# Shaping a minibinder for the surface of MoaE

The surface in question belongs to molybdenum cofactor biosynthesis protein MoaE from a Thermoplasmata archaeon. It brings together helix, strand and loop segments, mixing charged side chains with hydrophobic ones.

Target sequence: MSPVQALKELGAPGLGGIVLFVGRVRPDRTRLGRVRALTYESHRALALEEFRALEAEARERYEVGRIVIWHRIGTVPVAEPSVVIGAASAHRRAAFDATSMLIERLKSDVPLWKSERVRPGRPLRRRPSRGPARSAG

Starting minibinder, 77 residues: MSKEWEDLERDVDEVLAEAREEGEEYPGKLDAIYRKAMQKIMKIAFDYSKKIGVDYQALLAKLMEKLDKLFDELEAQ

Co-folded model of the target and the binder:
Amino acid sequence: MSPVQALKELGAPGLGGIVLFVGRVRPDRTRLGRVRALTYESHRALALEEFRALEAEARERYEVGRIVIWHRIGTVPVAEPSVVIGAASAHRRAAFDATSMLIERLKSDVPLWKSERVRPGRPLRRRPSRGPARSAG
Amino acid sequence: MSKEWEDLERDVDEVLAEAREEGEEYPGKLDAIYRKAMQKIMKIAFDYSKKIGVDYQALLAKLMEKLDKLFDELEAQ
Repeated sequence: MSPVQALKELGAPGLGGIVLFVGRVRPDRTRLGRVRALTYESHRALALEEFRALEAEARERYEVGRIVIWHRIGTVPVAEPSVVIGAASAHRRAAFDATSMLIERLKSDVPLWKSERVRPGRPLRRRPSRGPARSAG
Repeated sequence: MSKEWEDLERDVDEVLAEAREEGEEYPGKLDAIYRKAMQKIMKIAFDYSKKIGVDYQALLAKLMEKLDKLFDELEAQ
């Protein structure tokens, strides 16, 4: 997964506006220590179906020519990209709006699960990400 | 509404019971058994969040707490 490769895939004649979102793993502090990696699990078949549906919806709602939705599965170290989402269009508003919609819908619709790793080896099972607030690292 | 919640609980309990039996029989394969159960839990949360109309991530978090508790017990054995 490379943001540079995503820009290449979004490039086309007539698509002068490109918007790219890159989500990178942050070294947040937890009660067990500083995050060193995130481990992502997904239901692959359902996730791919949802990605295709979101892409189709974005193309129907916005005037976009190309879309990228890439998410890593497995363990992603701190500072590495875990997600790349982008859209290319003739006009920048469509690219911004499509990318924004895709980011929000990925959070709500795509069956992904993440867990924080603070030590080498087996990932921590999910700990209270819905409990105490975490600060950016 | 209580029917969908009861069906959800039944489906989750079945996944947990299966994972417990497999984990007790094959303690050297707990990582694989956990991932298999997690896949089933993710699908259950996905399907039932739509049927019930609740937030997917919130439902998934509750179900994953049950799975994690089971595997804490299995790893302690």

The target's helices contribute Arg44, Leu46, Glu49, Glu50 and Lys107 to Asp109. Its strands supply Glu41, Ser42, Leu112 and Trp113, and its loops add His43, Val110, Pro111, Arg125 and Arg127.

All structures and outcomes here are computed rather than measured, with each effect judged by comparing predicted interfaces. Every mutant is made from the best design so far. Initially that is the starting design, which cannot be placed on the target with confidence.

## 1. K43A

The swap K43A, in binder helix 2, scores level with the starting design and is set aside. Neither version has a reliable position on MoaE, so there are no contacts to interpret.

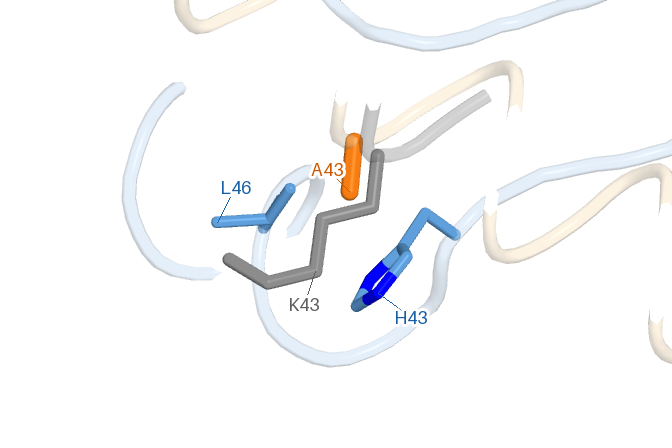
K43A with target His43 and Leu46, showing the old side chain in gray, the new one in orange and target residues in blue. Only one of the repeated predictions is pictured each time, with dashes for its possible hydrogen bonds; the description keeps to bonds found in a majority of the models.

## 2. D72Q

With D72Q in helix 3, the modelled interface is essentially unchanged, and Asp72 stays. Glutamine removes a negative charge, but the binder's placement remains uncertain.

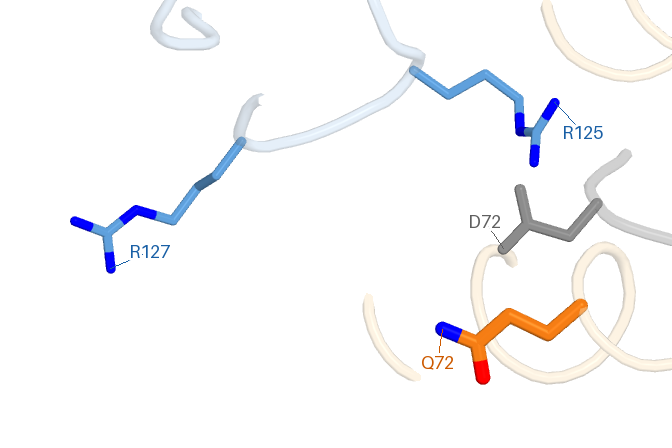
D72Q with target Arg125 and Arg127.

## 3. R35Y and E75K

Pairing R35Y in helix 2 with E75K in helix 3 makes no appreciable difference. One swap trades a positive charge for an aromatic ring and the other reverses a charge, yet no dependable pose emerges. Neither is kept.

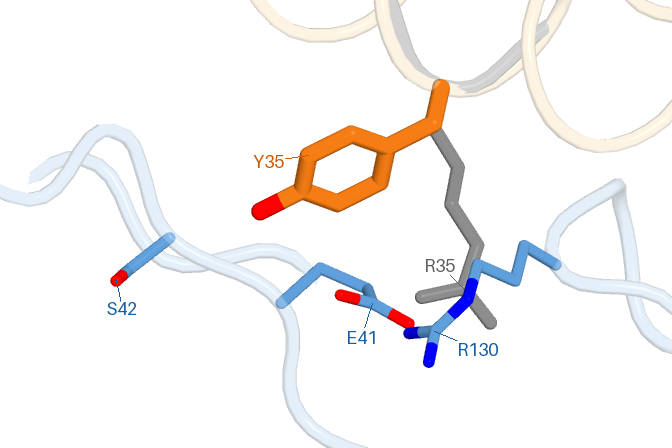
R35Y with target Glu41, Ser42 and Arg130, the old binder overlaid on the new pose.

## 4. Q39S and D68Q

The mutant carrying Q39S and D68Q scores on a par with the starting design, which stays in place. Shortening a polar side chain in helix 2 and neutralizing an acid in helix 3 leave the docking unresolved.

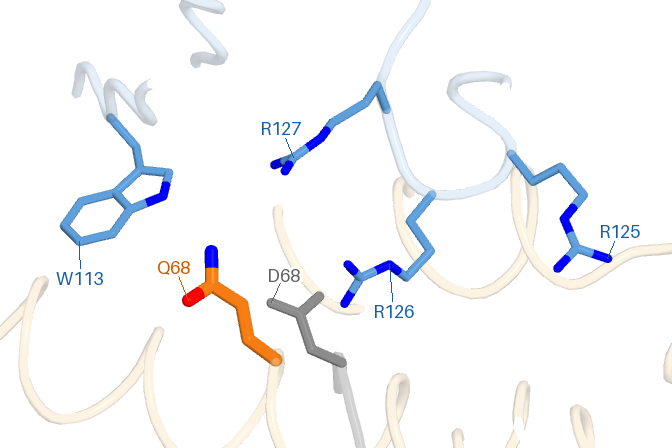
D68Q with target Trp113, Arg125, Arg126 and Arg127.

## 5. Q39L and Q57Y

Together, Q39L and Q57Y score below the starting design and are discarded. Glutamines in helices 2 and 3 give way to more hydrophobic residues. Without a trustworthy pose before or after, contacts cannot explain the decline, and neither swap can be singled out.

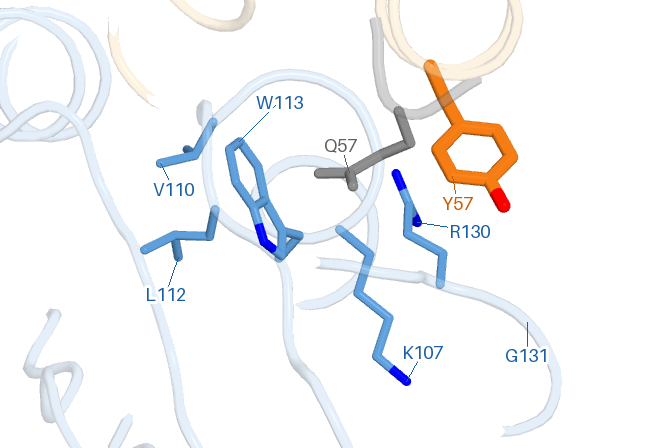
Q57Y with target Lys107, Val110, Leu112 and Trp113.

## 6. Y56T

With Y56T, at the start of helix 3, the modelled interface improves greatly. The binder, unplaced with Tyr56, now takes a defined position. Its Thr56 makes a backbone-to-backbone hydrogen bond with target Ser108 and rests against target Asp109 and Pro111.

A hydrogen bond between backbones needs the chains to come close. A reasonable inference is that bulky tyrosine obstructs this approach, whereas compact threonine permits it. Y56T is carried forward.

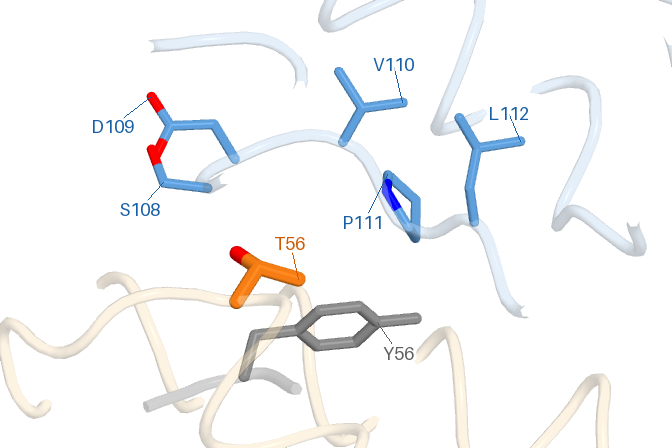
Y56T with the target segment from Ser108 to Leu112.

## 7. D72E

D72E scores about the same as the best design so far and is not adopted. Glutamate carries the same charge on a longer arm, but neither acid at this helix 3 position holds a consistent contact with the target, which fits the neutral result.

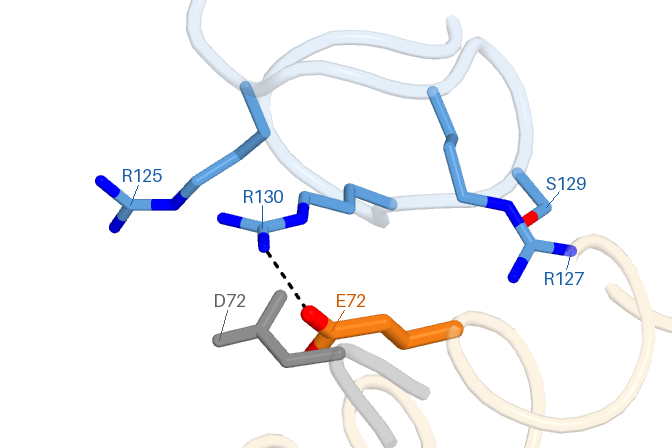
D72E with target Arg125, Arg127, Ser129 and Arg130.

## 8. D31E and K43T

When D31E and K43T enter helix 2 together, the modelled interface deteriorates, and both are dropped. Binder position 31 has no persistent partner with either acid. Binder Lys43 lies against target Leu46, while Thr43 instead hydrogen-bonds to target His43.

Lysine's long carbon chain can cover hydrophobic surface, and the new hydrogen bond may not compensate for that here. The pairing, however, prevents us from blaming either swap alone.

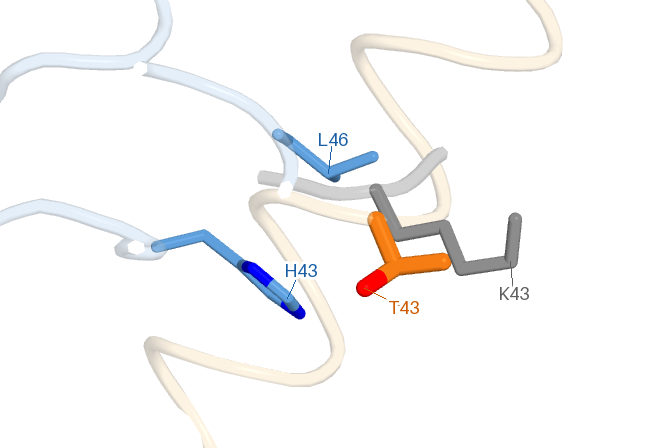
K43T with target His43 and Leu46.

## 9. K50N

The helix 2 swap K50N scores far below the best design so far. Binder Lys50 forms a salt bridge with target Glu50, whereas the shorter, neutral asparagine finds no stable partner. The binder also shifts, bringing its Tyr34 against target Arg125.

The charge pair probably helps hold the helix in position in this design, and the added contact does not make up for the change. Lys50 is retained.

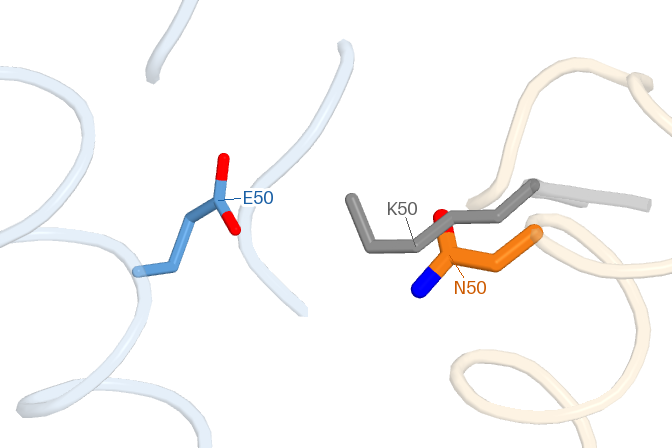
K50N with target Glu50.

## 10. M64F

M64F, in helix 3, makes the modelled interface deteriorate sharply. Binder Met64 sits against target Trp113, and with phenylalanine there the complex can no longer be predicted confidently.

Aromatic rings often pair well, but only if the geometry allows. Flexible methionine likely adapts to the tryptophan in a way that a rigid ring cannot. Met64 stays.

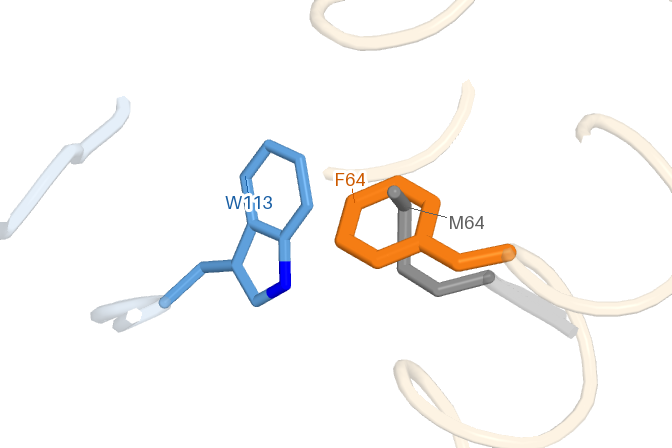
M64F with target Trp113.

## 11. D55S

D55S, in the loop before helix 3, scores above the best design so far. Both residues contact target Ser108, but binder Asp55 also puts a negative charge near target Asp109. Serine presumably helps by relieving this repulsion.

Elsewhere, binder Asp31 meets target Arg126, and binder Met42 meets target Pro111. The salt bridge from binder Lys50 to target Glu50 disappears, so that bridge is not essential in every design. D55S is kept alongside Y56T.

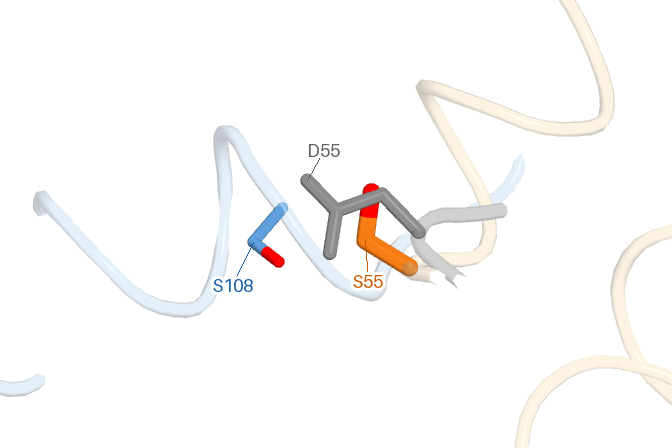
D55S with target Ser108.

## 12. D31Q

After D31Q in helix 2, the modelled interface is neither better nor worse. Glutamine gives up the contact that binder Asp31 makes with target Arg126, suggesting that this contact contributes little. The swap is not retained.

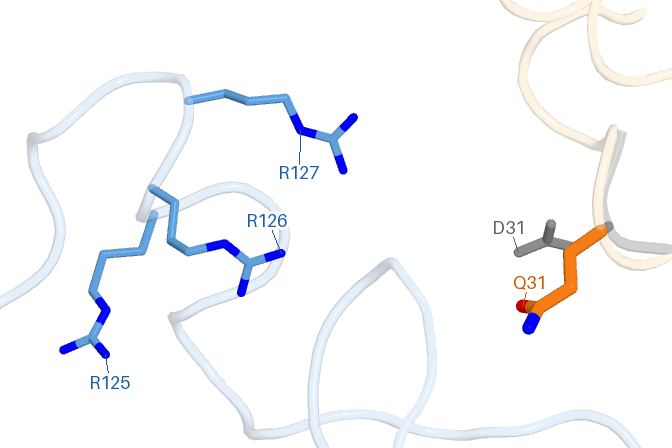
D31Q with target Arg125, Arg126 and Arg127.

## 13. Q57V

Q57V, early in helix 3, scores far below the best design so far and is rejected. Binder Gln57 lies against target Ser108, shares a backbone hydrogen bond with it, and also hydrogen-bonds to the backbone of target Val110 and Leu112. Valine preserves the Ser108 contacts and touches target Lys107, but its side chain cannot form hydrogen bonds.

Binder Met38 gains contact with target Trp113, while binder Asp31 and Met42 part from target Arg126 and Pro111, respectively. The likeliest cause of the drop is the missing glutamine amide, since hydrophobic packing cannot satisfy polar backbone groups.

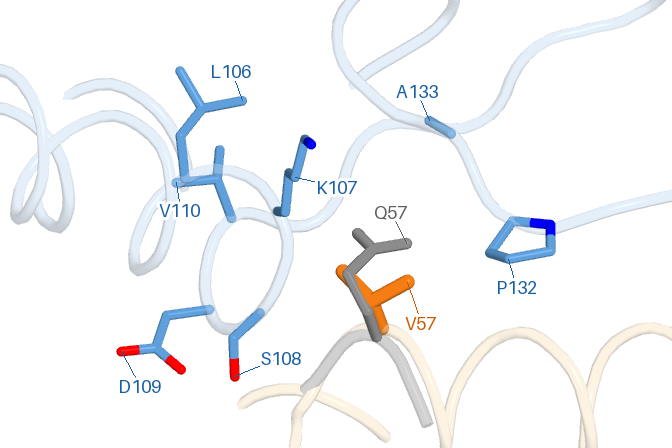
Q57V with the target segment from Leu106 to Val110.

## 14. R35K

The R35K mutant, altered in helix 2, scores roughly level with the best design so far. Binder Arg35 forms a salt bridge with target Glu41 and leans on target Arg126. Lysine only grazes Glu41, and binder Asp31 also loses touch with Arg126.

These contacts seem to matter little, though the conserved positive charge may cushion their loss. Arg35 remains.

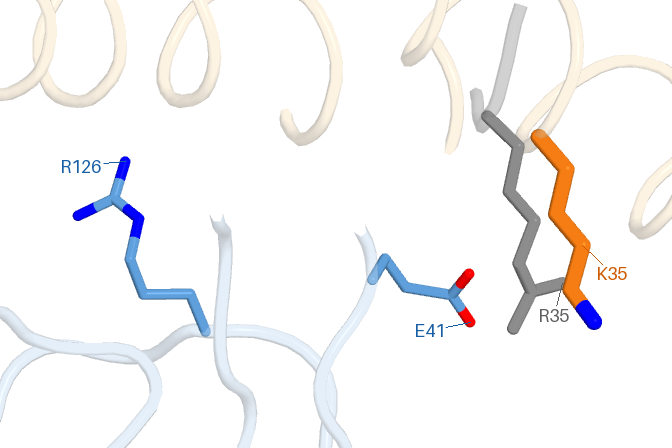
R35K with target Glu41 and Arg126.

## 15. D68H

The modelled interface holds steady with D68H in helix 3. Binder Asp68 just brushes target Arg127, whereas histidine settles against target Trp113. Meanwhile binder Ala61 loses contact with that tryptophan, as does binder Asp31 with target Arg126. Gains and losses may simply cancel, and the swap is left out.

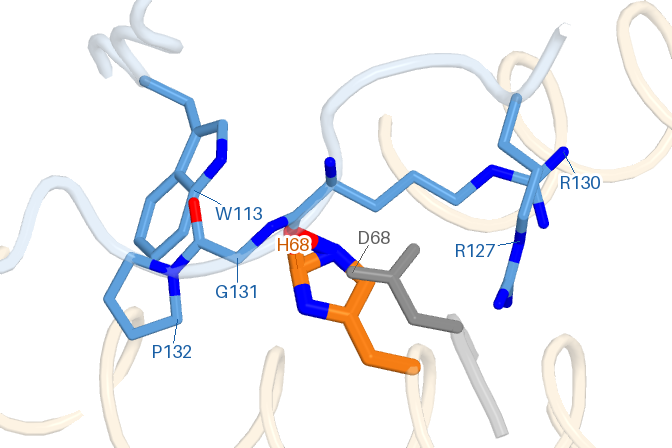
D68H with target Trp113, Arg127 and Arg130.

## 16. K43A and F46Y

With K43A and F46Y combined in helix 2, the modelled interface improves, and both are kept. Where binder Lys43 rests on target Leu46, alanine only skims target His43 and Leu46. Binder Tyr46 preserves the phenylalanine's packing against target Leu46, Glu50 and Pro111, and adds a hydrogen bond to Glu50. Binder Asp31 and Met42 lose their respective contacts with target Arg126 and Pro111.

Tyrosine plausibly suits this mixed patch, offering a ring to the hydrophobic residues and a hydroxyl to the acid. Still, the credit belongs to the pair: F46Y is never tested alone, and K43A is tested alone only in a binder lacking a reliable pose.

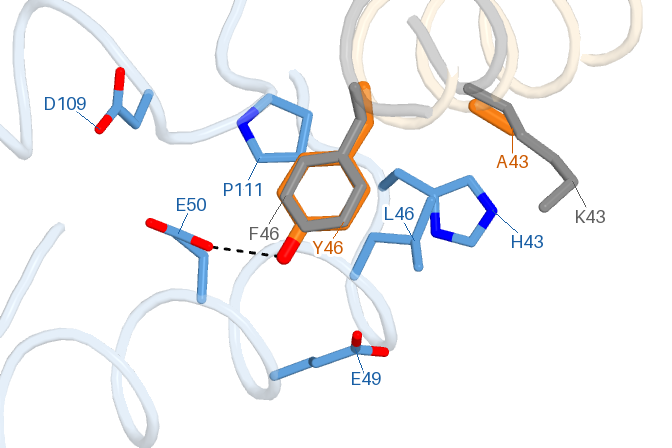
F46Y and K43A with target His43, Leu46, Glu50 and Pro111.

## The resulting design

The best design overall carries K43A, F46Y, D55S and Y56T. It scores far above the starting design, and its interface is predicted with confidence.

Final sequence: MSKEWEDLERDVDEVLAEAREEGEEYPGKLDAIYRKAMQKIMAIAYDYSKKIGVSTQALLAKLMEKLDKLFDELEAQ

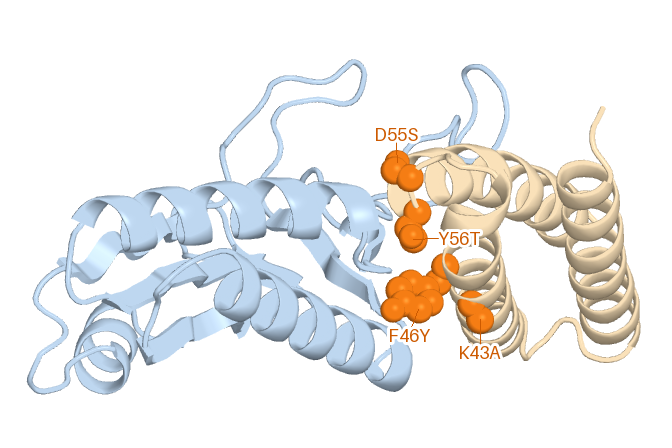
The whole final complex, with MoaE in pale blue, the binder in pale orange and side chains that differ from the start as orange spheres.

## What this target wants from a binder

The predictions favor a close approach between the start of binder helix 3 and target Ser108 to Leu112. That means a small, neutral residue at binder position 55, a compact one such as threonine at 56, and glutamine at 57 to hydrogen-bond with the target's backbone.

Target Trp113 is covered by binder Met42, Leu60, Ala61 and Met64, with flexible methionine preferred to phenylalanine at 64. In helix 2, the predictions favor Tyr46 together with Ala43, and lysine over asparagine at 50. Binder Arg35, Met38 and Gln39 extend the interface across target Glu41 and Ser42.

In the final model, binder Asp72 and Glu75 form salt bridges with target Arg127 and Arg125, respectively, although no mutant establishes their value. The single swaps tried at binder positions 31, 35, 68 and 72 make little difference.

The changes to avoid, on these predictions, are an acid at binder position 55, a bulky ring at 56 or 64, and a short hydrophobic side chain in place of the amide at 57.